Target sequence, ribonuclease P protein component 2 from the TACK group of archaea: MVKLRKNRYLVFRVIRKSGRLISFSDVLNAIFSSFISLFGEVGSSKISFSLMKYCPELGIGILRCDHLSVIKVRAALALIRRIAGDDVIFSVVKISGTFKKAEKILNNLSKQLITGV

Starting nanobody (VHH) sequence: QVQLQESGGGLVQAGESLRLSCAASGGTSSIYSMGWFRQAPGKEREFVASINWSGGSTIAMDFVKGRFTISRDNSKNTLYLQMNSLKPEDTAVYYCAAKRDTWYAMSRSEYDYWGQGTQVTVSS

Modelled complex:
């Protein structure tokens, strides 16, 4: 049986209080822990996700989830206030239906952050 | 056909350590992630931790953080679970599972292949 799955790609930014880098693993675990904290094991069981890209230097990345989970995922991300002991703001910049569009958005964001905009 | 075989279970006292192994064989090129579940008597099988095969990134439930470490040895197609500071509450049958994709998921229904399980018993 073929599952009907529509992917959504959330381009996000992690704004850090300190200058310390937050690793791919720390972000991944913060996201997972937020799902469990907000929805519990049972409520989180239907969320499937992937951290597709993450740039620790800029604090930006792409998270993939199923279209039916987008509301839950956005809520869980917004509630993340600490990662690896550092205070953060977790912001969803844009949501797209394709990875290619999400990559374009991420690249533009990267250029803006590097040039000091 | 992918086959998973767990080993390393046994009887230990609280505070001791065990290392579980899961050897994967047959068709292993179709596996993109692996994980551990456990099932205590009279309870539902629950997710413990998983690792993506390609990048080595992991997720783990809070009840085992700091005590259990999931890892792998690609050269041996073997998944490990290092369990430290074991508690009687960790007593369960531990199952190795594998997925044909890179999605992180906690539901047992998302896993395509399963081992037979290995018993871990922690006495007080």
């Amino acid at each position: 049986m073929v599952k009907l799955r529509k992917n959504r790609y959330l381009v996000f930014r992690v704004i850090r209080k300190s200058g310390r880098l937050i690793s791919f693993s720390d972000v991944l675990n913060a996201i997972f822990s937020s799902f469990i904290s907000l929805f519990g094991e049972v409520g989180s069981s239907k969320i499937s996700f992937s951290l597709m890209k993450y740039c620790p230097e800029l604090g930006i990345g792409i998270l993939r989830c199923d279209h039916l989970s987008v509301i839950k995922v956005r809520a869980a991300l917004a509630l993340i206030r600490r990662i690896a002991g550092d205070d953060v703001i977790f912001s969803v910049v844009k949501i797209s239906g394709t990875f290619k569009k999400a990559e374009k958005i991420l690249n533009n964001l990267s250029k803006q952050l590097i040039t000091g905009v | 056909q992918v086959q998973l075989q767990e080993s390393g279970g046994g009887l230990v006292q609280a505070g001791e350590s065990l290392r579980l192994s899961c050897a994967a064989s047959g068709g292993t090129s179709s596996i993109y992630s692996m994980g551990w579940f456990r099932q205590a008597p009279g309870k539902e099988r629950e997710f413990v931790a998983s690792i993506n095969w390609s990048g080595g990134s992991t997720i783990a439930m809070d009840f085992v953080k700091g005590r259990f470490t999931i890892s792998r040895d690609n050269s041996k197609n073997t998944l490990y679970l290092q369990m430290n500071s074991l508690k009687p509450e960790d007593t369960a049958v531990y199952y190795c599972a594998a997925k044909r994709d890179t999605w992180y998921a906690m539901s047992r229904s998302e896993y395509d292949y399963w081992g037979q399980g290995t018993q871990v018993t922690v006495s007080s």

The site combined a largely hydrophobic helical surface of the target (F24, L28, F32, I36), an adjacent strand carrying F49, and a basic patch at K3 and R5. The nanobody approached it with CDR2, CDR3 and several framework residues. Positions are numbered sequentially along each chain, without an antibody numbering scheme.

All structures and binding outcomes here were computed predictions, and none was measured in an experiment. Each mutant was made from, and compared with, the reference: the best design up to that point.

## Mutant 1: position 104

Predicted affinity fell sharply with Y to R at position 104. In CDR3, Y104 had rested against target L28 and F49 and formed a backbone-to-backbone hydrogen bond with F49. The mutant could not be placed reliably on the target, plausibly because a flexible, charged side chain suited this hydrophobic patch poorly.

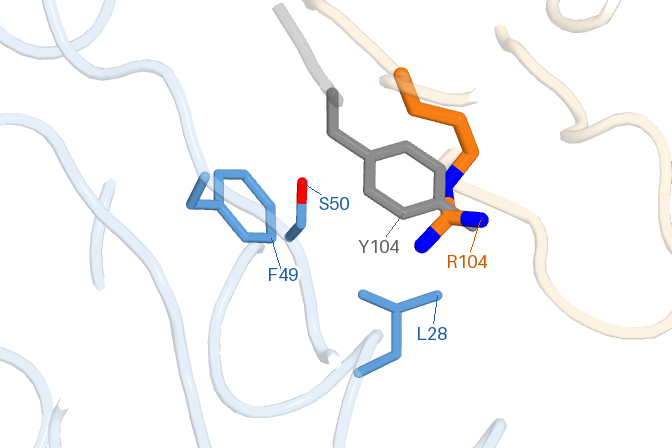
Y to R at position 104, overlaid on the reference pose, with the old side chain gray, the new one orange and target L28, F49 and S50 blue. Dashes in these pictures mark polar contacts in a single prediction; the discussion ignores those that don't recur across predictions.

## Mutant 2: positions 59 and 107

When I to Y at position 59 and S to F at position 107 were introduced together, predicted binding was greatly weakened. In CDR2, I59 had packed against target L28 and F32, while S107 in CDR3 only grazed target S45. No dependable binding geometry emerged. Either aromatic ring might have crowded the interface, but their effects could not be separated.

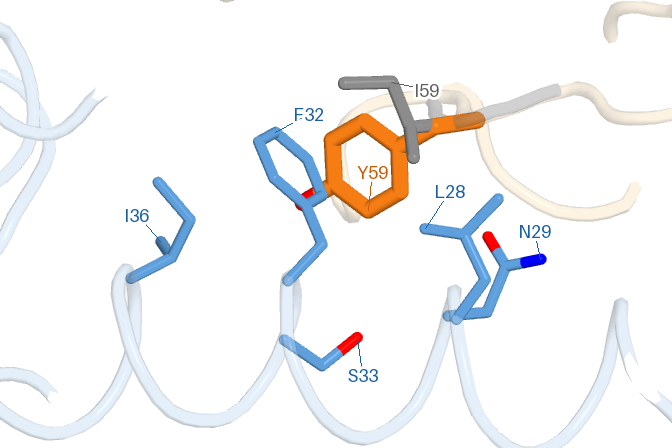
I to Y at position 59, overlaid on the reference pose, with target L28, N29, F32, S33 and I36.

## Mutant 3: position 104

What Y to Q at position 104 did to predicted binding was weaken it severely. The contacts with target L28 and F49 gave way to an uncertain pose. Glutamine is polar but neutral, which suggested that charge alone did not account for the arginine result and that lost hydrophobic packing mattered.

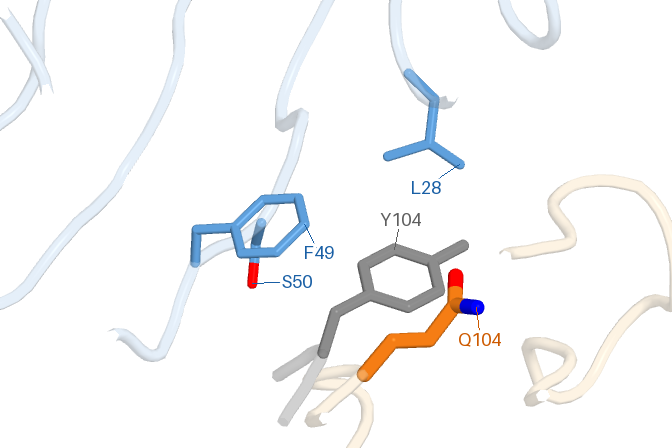
Y to Q at position 104, overlaid on the reference pose, with target L28, F49 and S50.

## Mutant 4: positions 57 and 104

The outcome of S to T at position 57 with Y to I at position 104 was a large loss in predicted engagement. Binder S57 had only brushed target F24 and L28, and the mutant had no reliable pose. Isoleucine kept position 104 hydrophobic but may have been too short to cover target L28 and F49. A contribution from T57 could not be excluded.

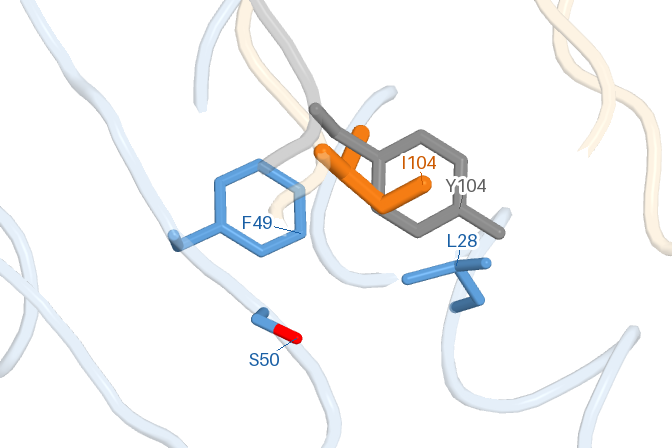
Y to I at position 104, with target L28, F49 and S50.

## Mutant 5: position 110

When E to Q at position 110 was modeled, the complex was strongly destabilized. In CDR3, E110 had formed salt bridges with target K3 and R5; with Q110, the nanobody's placement became uncertain. Glutamine preserves the approximate size of glutamate, so the missing negative charge was the likely cause.

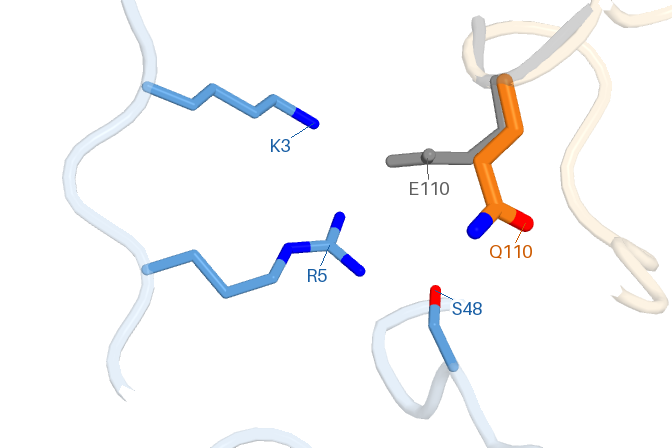
E to Q at position 110, overlaid on the reference pose, with target K3, R5 and S48.

## Mutant 6: position 104

Computed affinity declined steeply with Y to V at position 104, and no trustworthy pose remained. Although hydrophobic and well suited to strand-like backbones, valine probably lacked the reach to replace the ring against target L28 and F49.

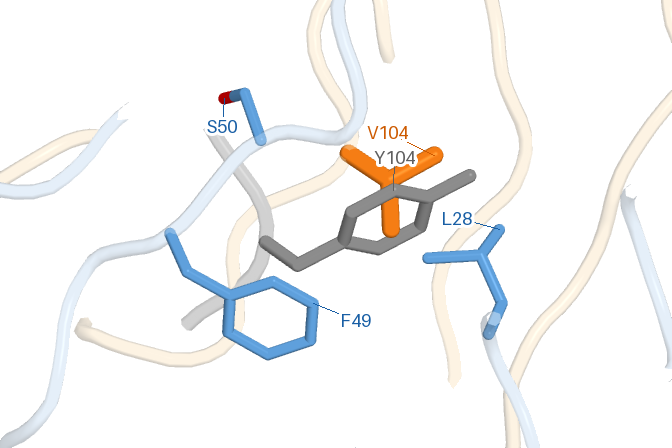
Y to V at position 104, with target L28, F49 and S50.

## Mutant 7: position 104

Introducing Y to G at position 104 left predicted binding far weaker and the pose unresolved. Glycine could in principle still make the backbone hydrogen bond to target F49. However, it offered no side chain to target L28 or F49, and it may also have loosened the loop.

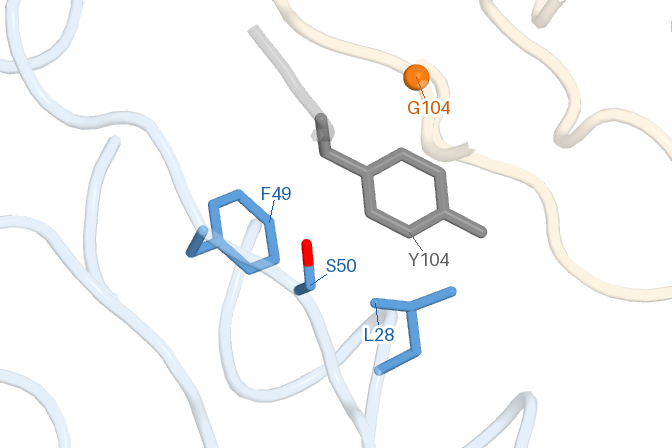
Y to G at position 104, overlaid on the reference pose, with target L28, F49 and S50.

## Mutant 8: positions 104 and 106

Together, Y to F at position 104 and M to F at position 106 greatly weakened predicted binding. Binder Y104 had lain against target L28 and F49, and M106 against target F32, I36 and S44; the mutant's contacts could not be assigned with confidence. The first edit removed only a hydroxyl, whereas the second replaced a flexible chain with a bulky ring. Crowding at position 106 was therefore plausible, but neither edit was tested alone.

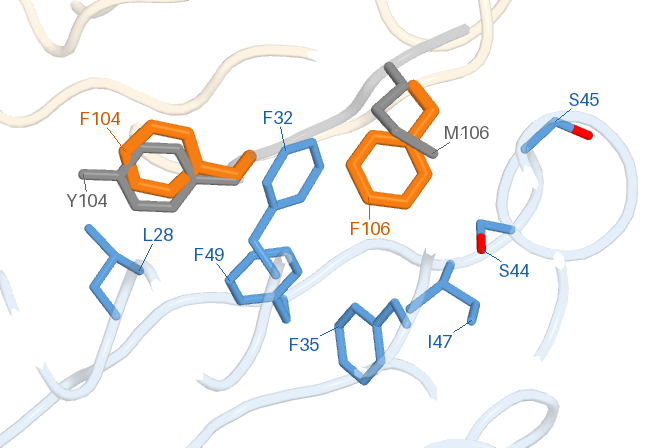
Y to F at position 104 and M to F at position 106, with target L28, F32, F35, S44, S45, I47 and F49.

## Mutant 9: position 106

The outcome of M to I at position 106 was a large improvement in predicted engagement. I106 kept methionine's contacts with target F32 and S44, gave up I36, and added E41 and S45. A compact, branched side chain may have fitted this helical surface more snugly while losing less flexibility on binding. This mutant replaced the starting design as the reference.

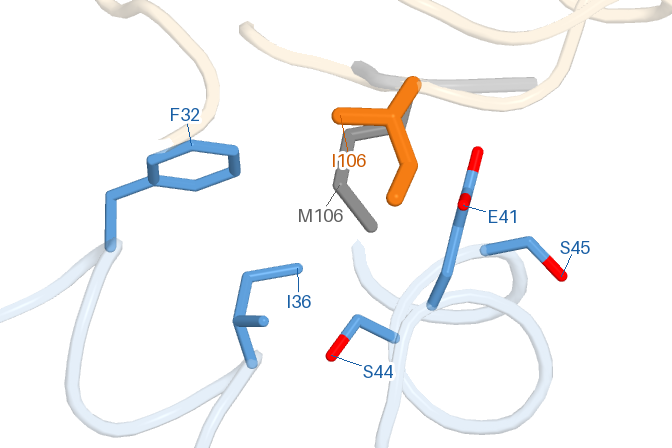
M to I at position 106, with target F32, I36, E41, S44 and S45.

## Mutant 10: position 103

When W to Q at position 103 was modeled, the complex was severely destabilized. The indole of binder W103 had spread across target R5, N7, S48, F49, R64 and C65, whereas the mutant had no well-defined placement. The smaller, polar glutamine probably could not replace that broad, flat packing surface.

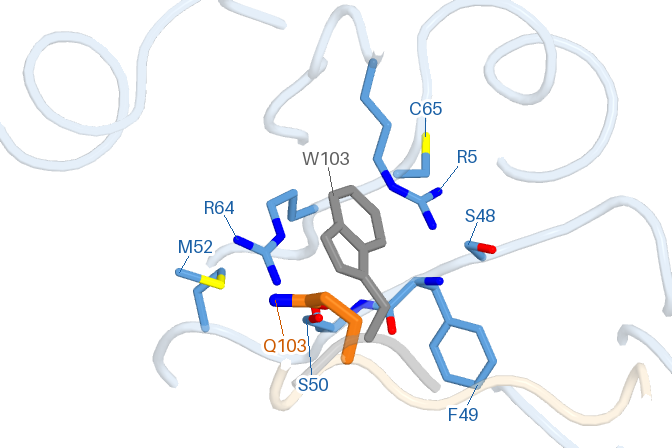
W to Q at position 103, overlaid on the reference pose, with target R5, S48, F49, S50, M52, R64 and C65.

## Mutant 11: positions 57 and 105

Predicted affinity improved with S to A at position 57 and A to S at position 105. In the reference, binder S57 by then packed against target F24, and A57 did likewise. Binder S105 retained alanine's glancing contacts with target I47 and S48 and added one with S45. Removing a hydroxyl beside the F24 ring may have helped, as might adding one near the target's serines, but neither edit could be credited alone. Both joined I106 in the new reference.

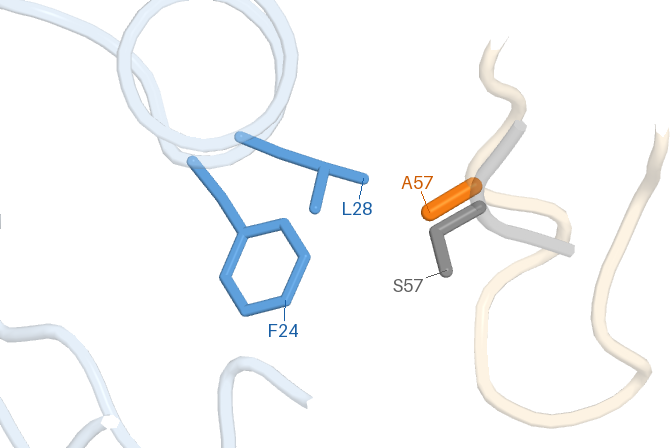
S to A at position 57, with target F24 and L28.

## Mutant 12: position 52

When N to L at position 52 was introduced, predicted binding became much weaker. In CDR2, N52 had made no consistent target contact, while L52 reached target F24. Binder A57 gained contact with target S25, and binder T102 gained backbone hydrogen bonds to target S50 and R64, but framework F47 lost its packing against target F32. This pattern suggested a shifted fit in which added contacts did not compensate, although the size of the decline remained unexplained.

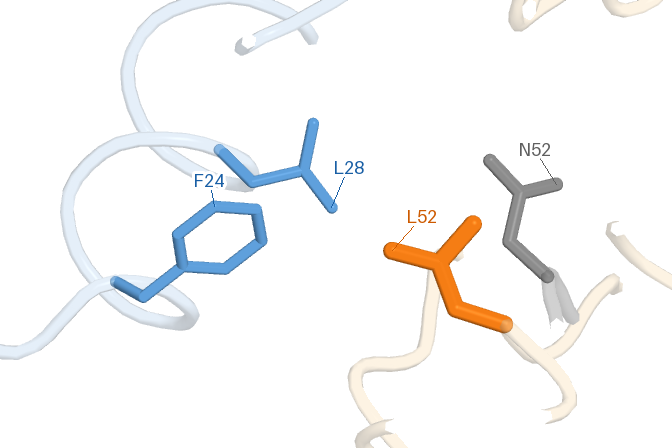
N to L at position 52, with target F24 and L28.

## Mutant 13: position 32

The edit Y to K at position 32 of the binder left predicted binding essentially as it was. Neither residue at this CDR1 position held a steady contact with the target, which probably explained the tolerance. The edit was not carried forward.

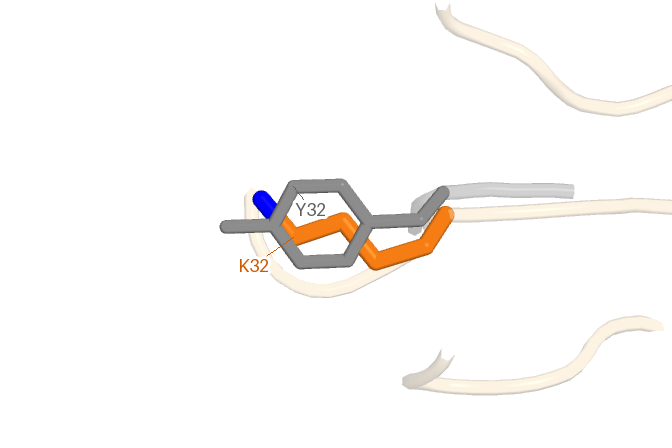
Y to K at binder position 32, with no target residue close enough to be drawn.

## Mutant 14: position 101

The outcome of D to H at position 101 was a large loss in predicted engagement. Binder D101 had lightly touched target R5, and H101 made no lasting contact. Elsewhere, binder A57 and S105 gained packing against target S25 and S48, respectively, and binder T102 gained a backbone hydrogen bond to target S50. These contacts did not explain the loss. The aspartate may have complemented the basic patch or helped shape CDR3.

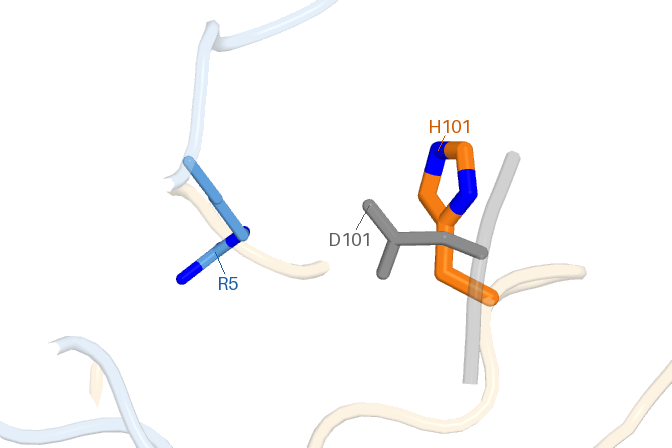
D to H at position 101, with target R5.

## Mutant 15: position 104

When Y to M at position 104 was modeled, the complex was destabilized. M104 preserved the packing against target L28 and F49 and the backbone hydrogen bond with F49. However, binder F47 lost contact with target F32, and binder T58 lost its backbone hydrogen bond to target N29. A long hydrophobic chain thus appeared to substitute partly for the ring. The decline was milder than for earlier edits here, although those were made in a different reference.

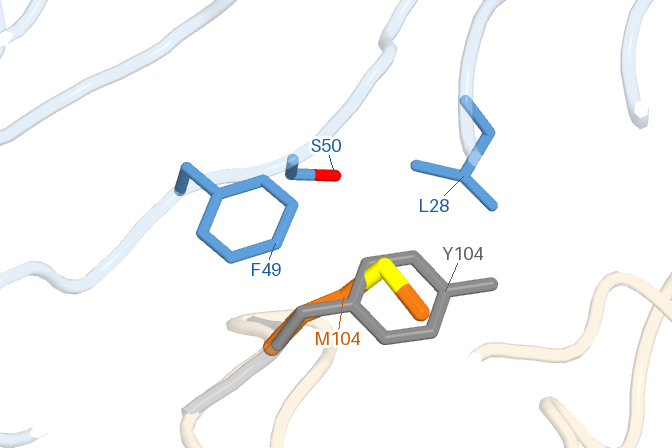
Y to M at position 104, with target L28, F49 and S50.

## Best design and target preferences

The best design overall was mutant 11: QVQLQESGGGLVQAGESLRLSCAASGGTSSIYSMGWFRQAPGKEREFVASINWSGGATIAMDFVKGRFTISRDNSKNTLYLQMNSLKPEDTAVYYCAAKRDTWYSISRSEYDYWGQGTQVTVSS

It carried S to A at position 57, A to S at position 105 and M to I at position 106. It was predicted to bind far better than the starting design, with a confidently modeled interface.

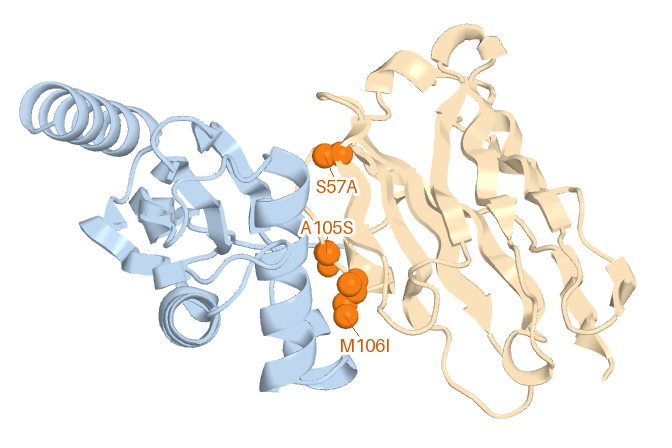
The whole final complex, with the target pale blue, the binder pale orange and the edited side chains A57, S105 and I106 as orange spheres.

The predictions favored an interface carried by CDR3: a broad aromatic W103 against the target's strands, Y104 covering target L28 and F49, a compact hydrophobic I106 beside target F32, and an acidic E110 facing target K3 and R5. Binder F47, I59 and M61 supplied further hydrophobic packing around target F32. The small residues A57 and S105 were favored as a pair, and N52 and D101 were worth retaining despite little direct contact.

The predictions disfavored short, charged or polar non-aromatic side chains at position 104, glutamine at 103, leucine at 52, and removal of the negative charge at 101 or 110. New aromatic rings at 59, 106 and 107 also fared poorly, although each was tested only alongside another edit.